Designing a small helical binder for a cyanobacterial DUF1819 protein

The target was an inner membrane protein of the DUF1819 family from Cyanophyceae, or possibly one domain of it. Its site consisted of helices and nearby loops, where nonpolar side chains lay among glutamines and positively charged residues.

Target sequence: MTETTYAARTSHAFVLTETATVAQLIHQGVTQEQIRTQVLVEDLFGLRSQVSRARALQTILKRLGQTTEAYIQFIATGNPDIRRLTILFLILREDRLLREFIAEVLLDKIKGCDRLVTPADLRTFFETKRDSCSAVAAWSESTYKKVASNTLLVLVNAGLLQPTSPKGNYQIRAVPIPSALRQQLLADGLGYYLSLMLDV

Starting binder, 76 residues: MKEPLNESSRANLLFLLFEILDEVVEENNIVLDIEHQDKIFELVLEKAKKKISFDVEDIKSSIKEVLEFELSEYEQ

Co-folded model of the target and the binder:
Amino acid sequence: MTETTYAARTSHAFVLTETATVAQLIHQGVTQEQIRTQVLVEDLFGLRSQVSRARALQTILKRLGQTTEAYIQFIATGNPDIRRLTILFLILREDRLLREFIAEVLLDKIKGCDRLVTPADLRTFFETKRDSCSAVAAWSESTYKKVASNTLLVLVNAGLLQPTSPKGNYQIRAVPIPSALRQQLLADGLGYYLSLMLDV
Amino acid sequence: MKEPLNESSRANLLFLLFEILDEVVEENNIVLDIEHQDKIFELVLEKAKKKISFDVEDIKSSIKEVLEFELSEYEQ
């Protein structure tokens, strides 16, 4: 199985600007040790606590360490659209629950000509996961709410969801996928991730 | 080991703690929010400050010990 471990996120922020900054440093040939010093000691990200700096950097280096130079270059030197969608791709590689939410909720709704995501849709999705996965069944209500909130936040930051009325509802948005990213994903045999980015 | 913990060494220790925590959490399907992660790391750092020398296995043991304690306190 080439997929990541099934893990839930409660605070896995998109970290767009910070990821781009680190990708730029990597692209310029800055060593990982020098990057750690700039982020952790010199506070490149402008975060008040050393713990927050370490959390952000670990998240970013894990994402960038699991991909190749072509995708790092899209993030480091690309325009905002290709940067954002490439970071989404990296997040999707690590986050099985997010991949399943997109496939089972967003793509299913689009297939049924519906682009509205409601609180009931979230409840149904997580109830299904609680029934099929003992780890999810063990979550507290607080954990469920935080994971659901994080899932929505990632998709809003990626541009695939837009908050709408009434509160708690989201509109599914089609986002144009830059041709260079599409071509690279297809060349790498990763076309499934194009479908997850709503390339319909 | 003669070197005291300076700012650079302390920062690298924090990064190592996050790598180990992320591994332990993923392997055990544990879900921690930011407030719990921050509290755990403050506790582990306080334990580390009380020791003259520290290796990776001691750090892993400290993280597991604090995780077990903190999870039992917050399983409400």

None of these binders was made or tested, so all structures and binding effects are computed predictions.

In the starting model, the binder's first helix laid Ala11, Leu14, Phe15 and Phe18 against a target surface that included Leu40, Val51, Ala54, Leu57 and Leu61. Farther along, binder Asp22 and Glu26 paired with target Lys62, while the second helix reached target Arg55. Each variant was compared with its parent, the best design up to that point.

Bearing proline in place of Ala11, the binder was predicted to bind less strongly than the starting design. Alanine had rested against target Leu40, but the variant could not be placed reliably on the target. Proline lacks a backbone amide hydrogen and may have disturbed the first helix in this particular sequence. The edit was dropped.

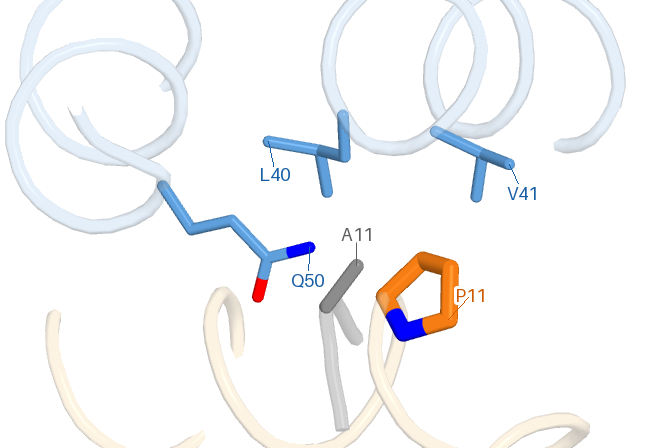
Proline in place of binder Ala11, with the old side chain gray, the new one orange, and target Leu40, Val41 and Gln50 blue. Here and below, any dashes link polar atoms that lie close in one sampled model; some don't hold up in repeat predictions, and the text doesn't count them.

The variant with phenylalanine in place of Asn12, glutamate in place of Ile34, phenylalanine in place of Leu45 and lysine in place of Tyr74 was modelled as engaging the target more tightly. Asn12 had only grazed target Arg36 and Leu40, whereas the new ring lay against both and against Thr37. Binder Glu34 retained contact with target Arg55 but not Ser11, and the other two positions made no lasting contact. Added nonpolar burial was a plausible cause, though no edit was isolated. All four were carried forward.

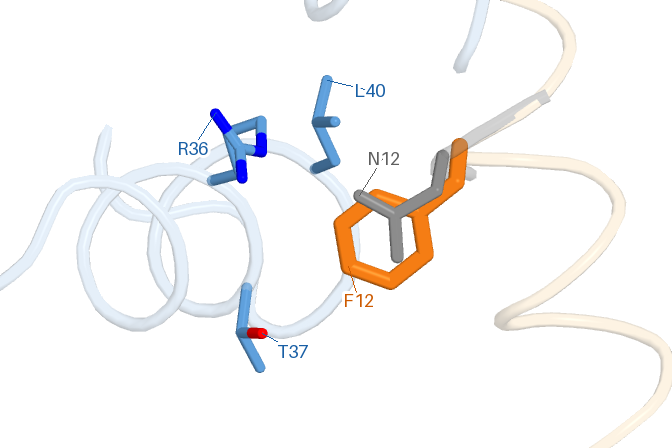
Phenylalanine in place of binder Asn12, beside target Arg36, Thr37 and Leu40.

With tryptophan in place of Glu75, the complex was predicted to form about as readily. Neither side chain at this loop position held on to the target, so the large ring presumably had nothing to add. Binder Asp22 lost a hydrogen bond to target Gln58 at no evident cost, and the parent was retained.

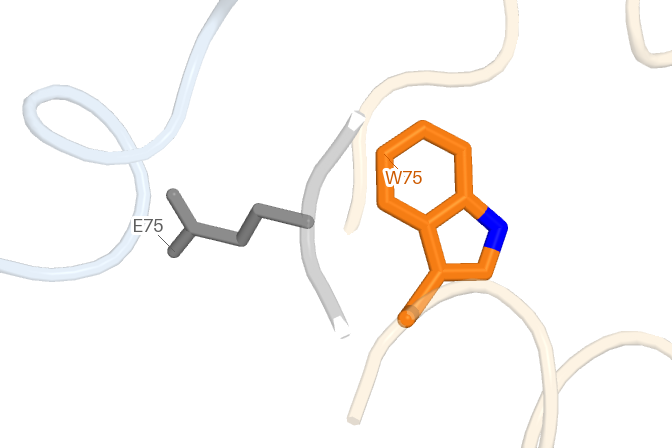
Tryptophan in place of binder Glu75, with the old binder laid onto the new pose and no target residue close enough to draw.

Carrying proline in place of Ala11, glutamate in place of Asp22, lysine in place of Glu26 and glutamate in place of Asp55, the binder was expected to bind less strongly. Proline still met target Leu40, and binder position 55 stayed out of the interface. However, positions 22 and 26 both lost their salt bridges to target Lys62, and Glu22 scarcely reached target Gln58. Losing the acidic partners of that lysine probably contributed. None of the edits was kept.

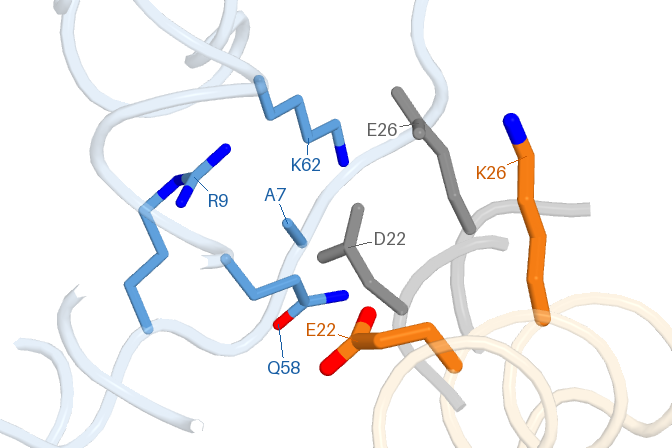
Glutamate in place of binder Asp22 and lysine in place of Glu26, with target Ala7, Arg9, Gln58 and Lys62.

The variant bearing proline in place of Ala11, tyrosine in place of Phe15 and glutamine in place of Val25 was predicted to engage more tightly than the parent. Proline met target Leu40 as alanine had, tyrosine kept the phenylalanine's contacts with target Arg36, Leu40, Leu57, Gln58 and Leu61, and position 25 had no stable partner on the target. The contacts did not explain the gain, but proline's effect evidently depended on the surrounding sequence. This variant became the parent.

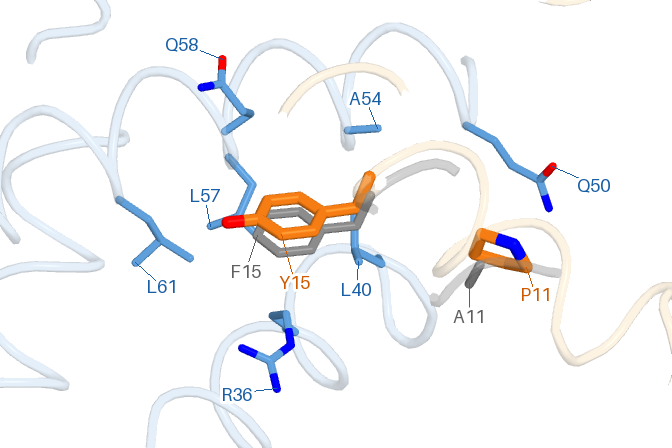
Tyrosine in place of binder Phe15 and proline in place of Ala11, with target residues including Arg36, Leu40, Leu57, Gln58 and Leu61.

With arginine in place of Tyr15, the computed complex formed far less readily. The tyrosine had nestled among target Leu40, Leu57 and Leu61, and without it no dependable binding arrangement emerged. A positive charge was probably ill suited to this leucine-lined patch, particularly beside target Arg36. Tyrosine stayed.

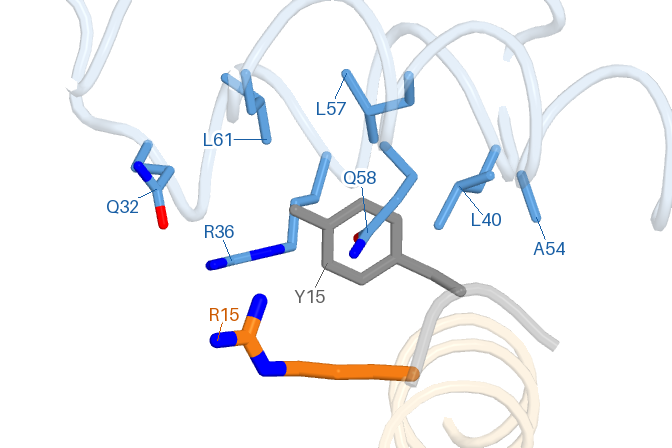
Arginine in place of binder Tyr15, with target residues including Arg36, Leu40, Leu57 and Leu61.

Bearing alanine in place of Arg10, aspartate in place of Leu14 and serine in place of Gln37, the binder was predicted to bind far less strongly. Arg10 had hydrogen-bonded to target Gln50, Leu14 had covered target Gln50 and Val51, and Gln37 had only brushed target Arg55. The variant had no reliable placement and was discarded. Burying a carboxylate against valine is costly, which made Asp14 the leading suspect, although it was not tested alone.

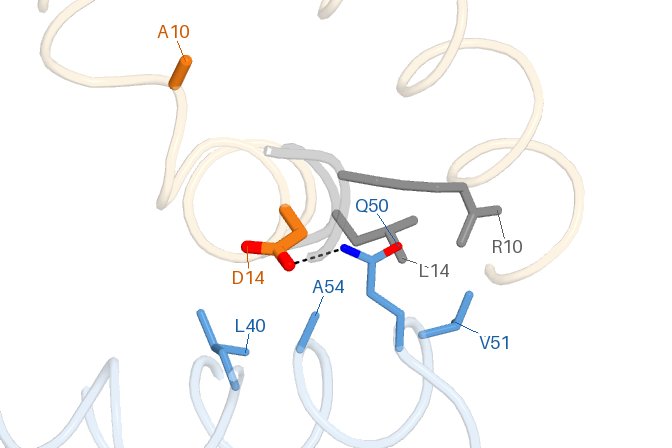
Aspartate in place of binder Leu14 and alanine in place of Arg10, with target Leu40, Gln50, Val51 and Ala54.

The variant with tyrosine in place of Pro11 was modelled as engaging far less tightly. Tyrosine kept the contact with target Leu40, reached Val41 and Gln50, and hydrogen-bonded to Arg53. Meanwhile, binder Phe12 lost its hold on target Arg36, Thr37 and Leu40. The bulky ring seemed to have won its own contacts by displacing its neighbour, and the edit was dropped.

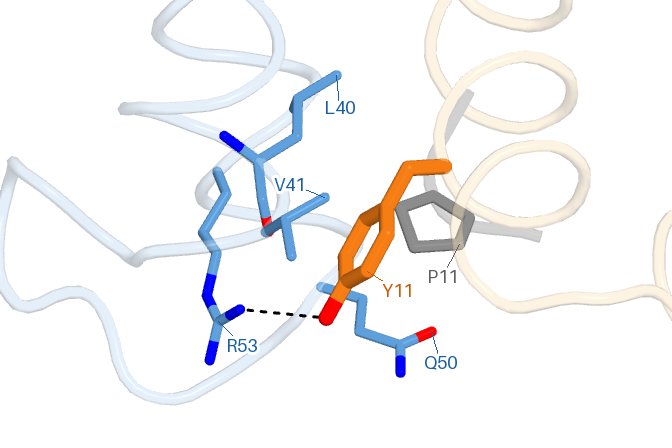
Tyrosine in place of binder Pro11, with target Leu40, Val41, Gln50 and Arg53.

With methionine in place of Tyr15, leucine in place of Phe18 and threonine in place of Glu34, the complex was predicted to form far less readily. Position 15 lost target Arg36, Leu57 and Leu61, position 18 lost target Val51 and Gln58, and position 34 gave up a salt bridge to target Arg55. The binder shifted, gaining some contacts but pulling its Phe12 away. Removing both rings may have left the central surface poorly filled. The parent stood.

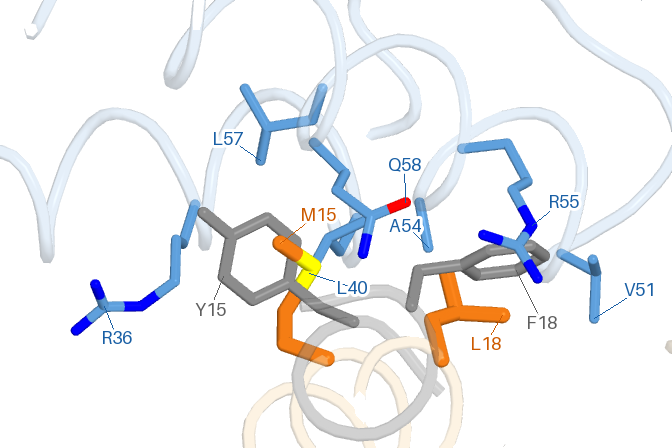
Methionine in place of binder Tyr15 and leucine in place of Phe18, with target residues including Leu40, Val51, Ala54, Arg55 and Gln58.

Carrying leucine in place of Tyr15, serine in place of Glu19 and glutamine in place of Asn29, the binder had about the same predicted binding strength. Leucine preserved the tyrosine's contacts except target Leu61, suggesting that a branched nonpolar side chain could serve here. Position 19 still only skimmed target Gln58, and Gln29 kept target Thr5 and the Tyr6 backbone while losing Thr4 and Ala135. The edits were not adopted.

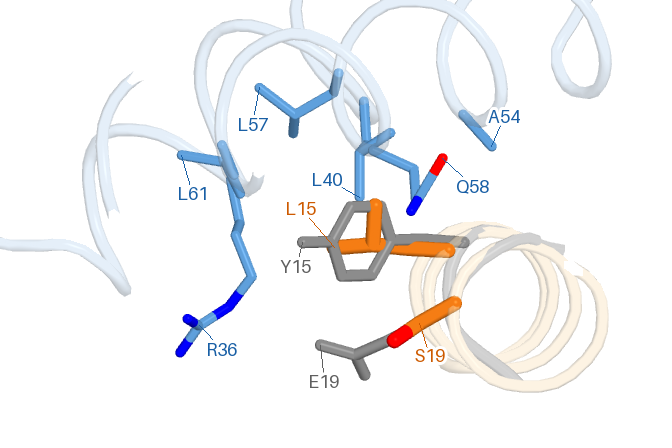
Leucine in place of binder Tyr15 and serine in place of Glu19, with target residues including Arg36, Leu40, Leu57 and Gln58.

The variant with alanine in place of Pro11 was expected to engage about as tightly as the parent. Either small residue sat against target Leu40, so proline appeared unnecessary for the earlier gain, and compactness seemed to matter more. Proline remained in the parent.

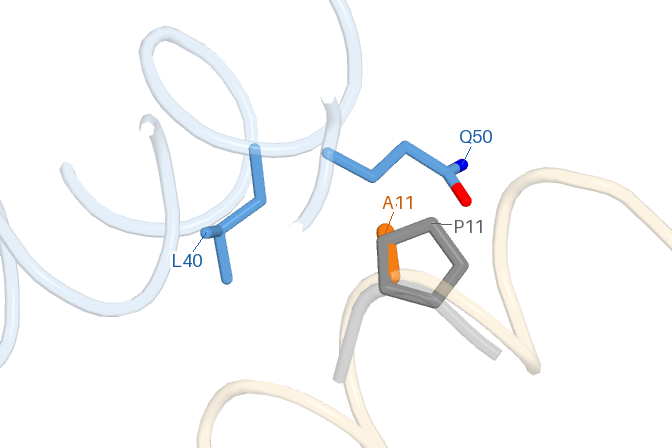
Alanine in place of binder Pro11, beside target Leu40 and Gln50.

With phenylalanine in place of Tyr15, the modelled complex formed about as readily. Both rings touched the same target residues, implying that the hydroxyl added little, and tyrosine was retained. These two reversals left binder Gln25, or a combination of edits, as a possible source of the earlier gain.

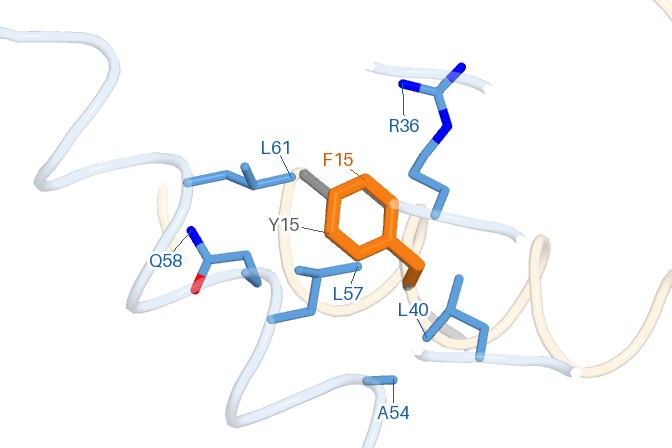
Phenylalanine in place of binder Tyr15, with target Arg36, Leu40, Ala54, Leu57, Gln58 and Leu61.

Bearing valine in place of Phe41, the binder was predicted to bind more strongly. This position in the second helix made no sustained target contact before or after. Elsewhere, binder Asp38 and Glu42 came against target Val51, and binder Pro11 reached the target's own Val41. The smaller side chain may have let the helices settle differently against the site. The edit was carried forward.

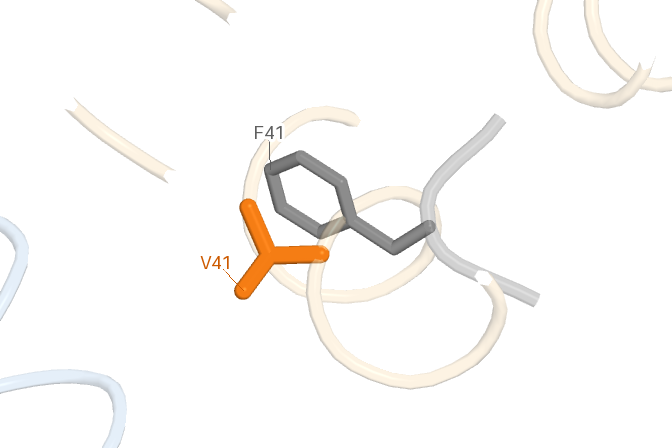
Valine in place of binder Phe41, with no target residue near enough to draw.

The variant with asparagine in place of Phe18, glutamine in place of Glu19 and lysine in place of Glu34 was computed to engage far less tightly. Phe18 had spanned target Val51, Ala54, Arg55 and Gln58, Glu19 had touched target Gln58, and Glu34 had paired with target Arg55. No trustworthy pose remained. Losing the ring and bringing a positive charge toward arginine could both have hurt, and the variant was set aside.

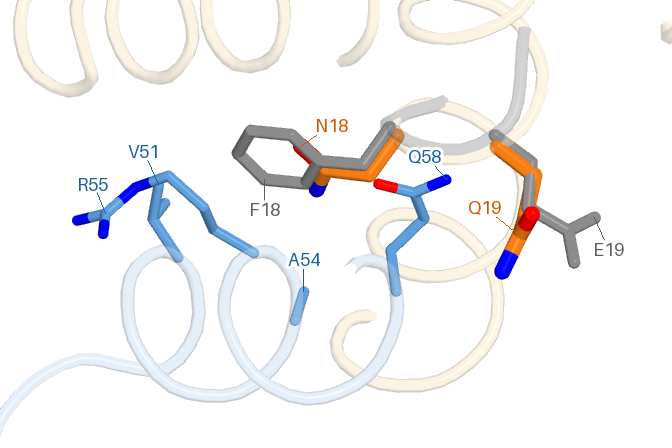
Asparagine in place of binder Phe18 and glutamine in place of Glu19, laid onto the parent's pose beside target Val51, Ala54, Arg55 and Gln58.

With serine in place of Arg10, tyrosine in place of Phe12, alanine in place of Glu26 and serine in place of Glu34, the complex was predicted to form about as readily. Position 10 lost its hydrogen bond to target Gln50, and positions 26 and 34 lost their salt bridges to target Lys62 and Arg55. Tyr12 kept the ring's packing and added a hydrogen bond to target Thr37. Either the lost polar links were worth little or the tyrosine compensated. The parent was unchanged.

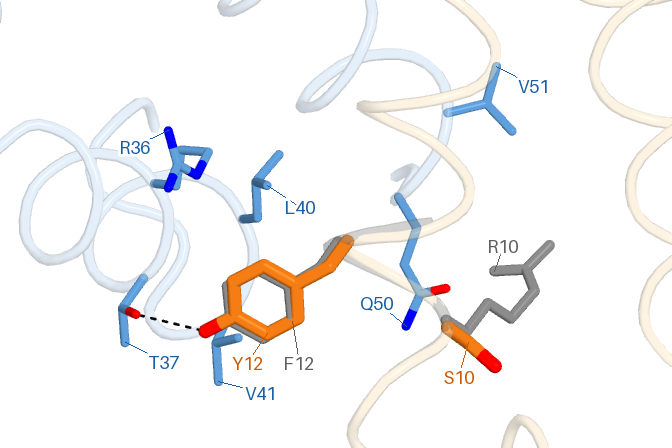
Tyrosine in place of binder Phe12 and serine in place of Arg10, with target residues including Arg36, Thr37, Leu40, Val41 and Gln50.

Carrying leucine in place of Asn29, the binder was expected to bind more strongly. This loop residue moved from target Ala135 to Thr5, and the pose shifted. Binder Glu7 gained hydrogen bonds to target Gln50, and binder Asp22 bonded to target Gln58, although some packing along the first helix was lost. The benefit may have come from this reseating as much as from the leucine's own contact. The variant became the parent.

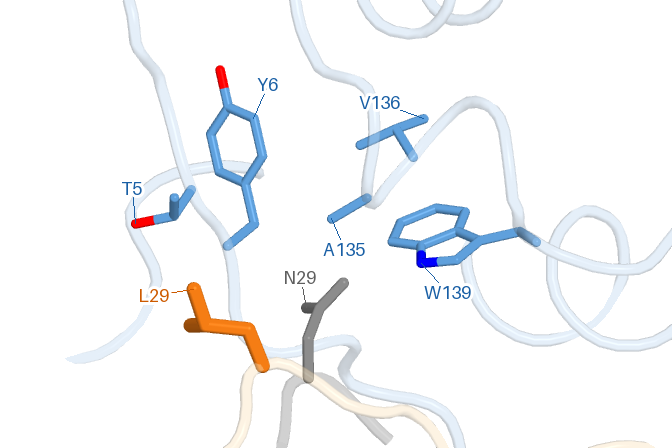
Leucine in place of binder Asn29, with target Thr5, Tyr6, Ala135, Val136 and Trp139.

The variant bearing threonine in place of Asn6, tyrosine in place of Phe54 and proline in place of Ser72 was predicted to engage about as tightly as the parent. All three lay in loops and lacked persistent target contacts in either form. Binder Glu65 and Glu70 came against target Val51 and Arg55 without apparent benefit, and the edits were left behind.

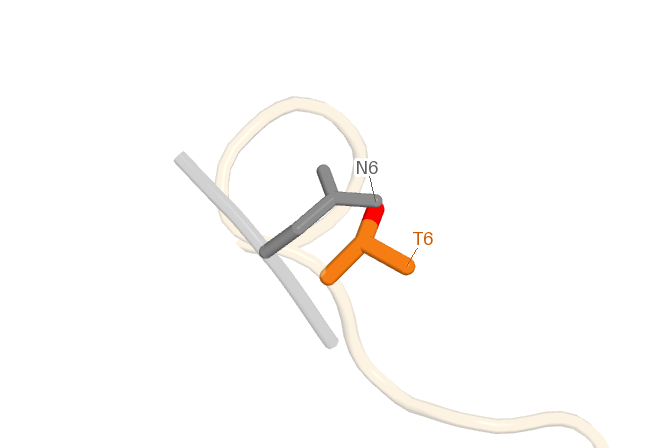
Threonine in place of binder Asn6, with no target residue within drawing range.

With tyrosine in place of Glu65, the computed complex formed less readily. The glutamate, in the third helix, had lightly touched target Val51, while tyrosine found no steady partner. The binder shifted, and despite new contacts elsewhere, its Glu7 and Asp22 lost their hydrogen bonds to target Gln50 and Gln58. The harm was probably indirect, and the edit was rejected.

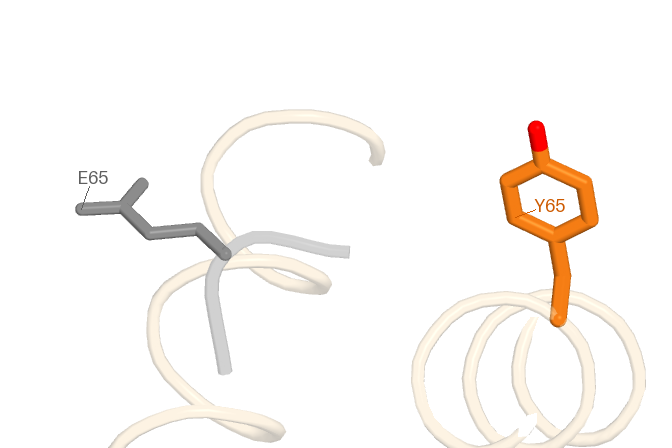
Tyrosine in place of binder Glu65, with the old binder laid onto the new pose and no target residue close enough to show.

The best design overall was the variant that introduced Leu29. It also carried Pro11, Phe12, Tyr15, Gln25, Glu34, Val41, Phe45 and Lys74, and its predicted binding was far better than that of the start. Its interface was modelled with confidence and included the third helix, where binder Phe69 lay on target Val51, Ser52 and Arg55, and binder Glu70 paired with that arginine.

Final binder: MKEPLNESSRPFLLYLLFEILDEVQEENLIVLDEEHQDKIVELVFEKAKKKISFDVEDIKSSIKEVLEFELSEKEQ

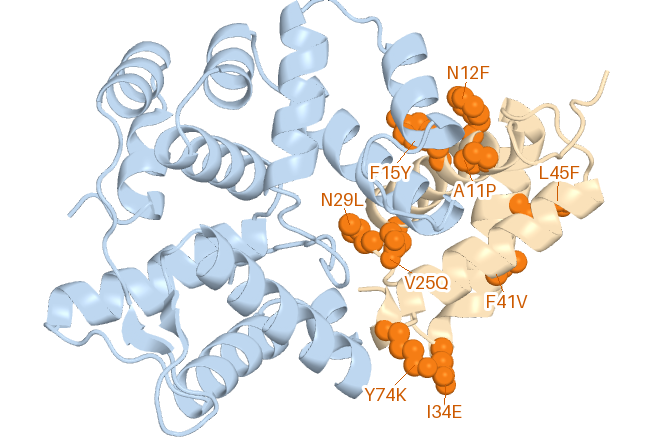
The whole final complex, with the target pale blue, the binder pale orange and the side chains that differ from the start as orange spheres.

Taken together, the predictions favored a nonpolar face on the binder's first helix. Position 15 suited phenylalanine, tyrosine or apparently leucine against target Leu40 and Leu57, and position 11 suited a compact residue, with proline tolerated only in some sequences. Combined edits suggested keeping an aromatic ring at 12 beside target Arg36, leucine at 14 against target Val51, and phenylalanine at 18 across target Ala54 and Arg55.

Around that face, the predictions favored leucine at binder position 29, valine at 41 and, less certainly, aspartate at 22 facing target Lys62. The charged side chains at binder positions 10, 26 and 34 seemed more dispensable. They disfavored a bulky ring at 11, tyrosine at 65, and variants that put charged or small polar residues at 14, 15 or 18, or lysine opposite the target's Arg55 or Lys62.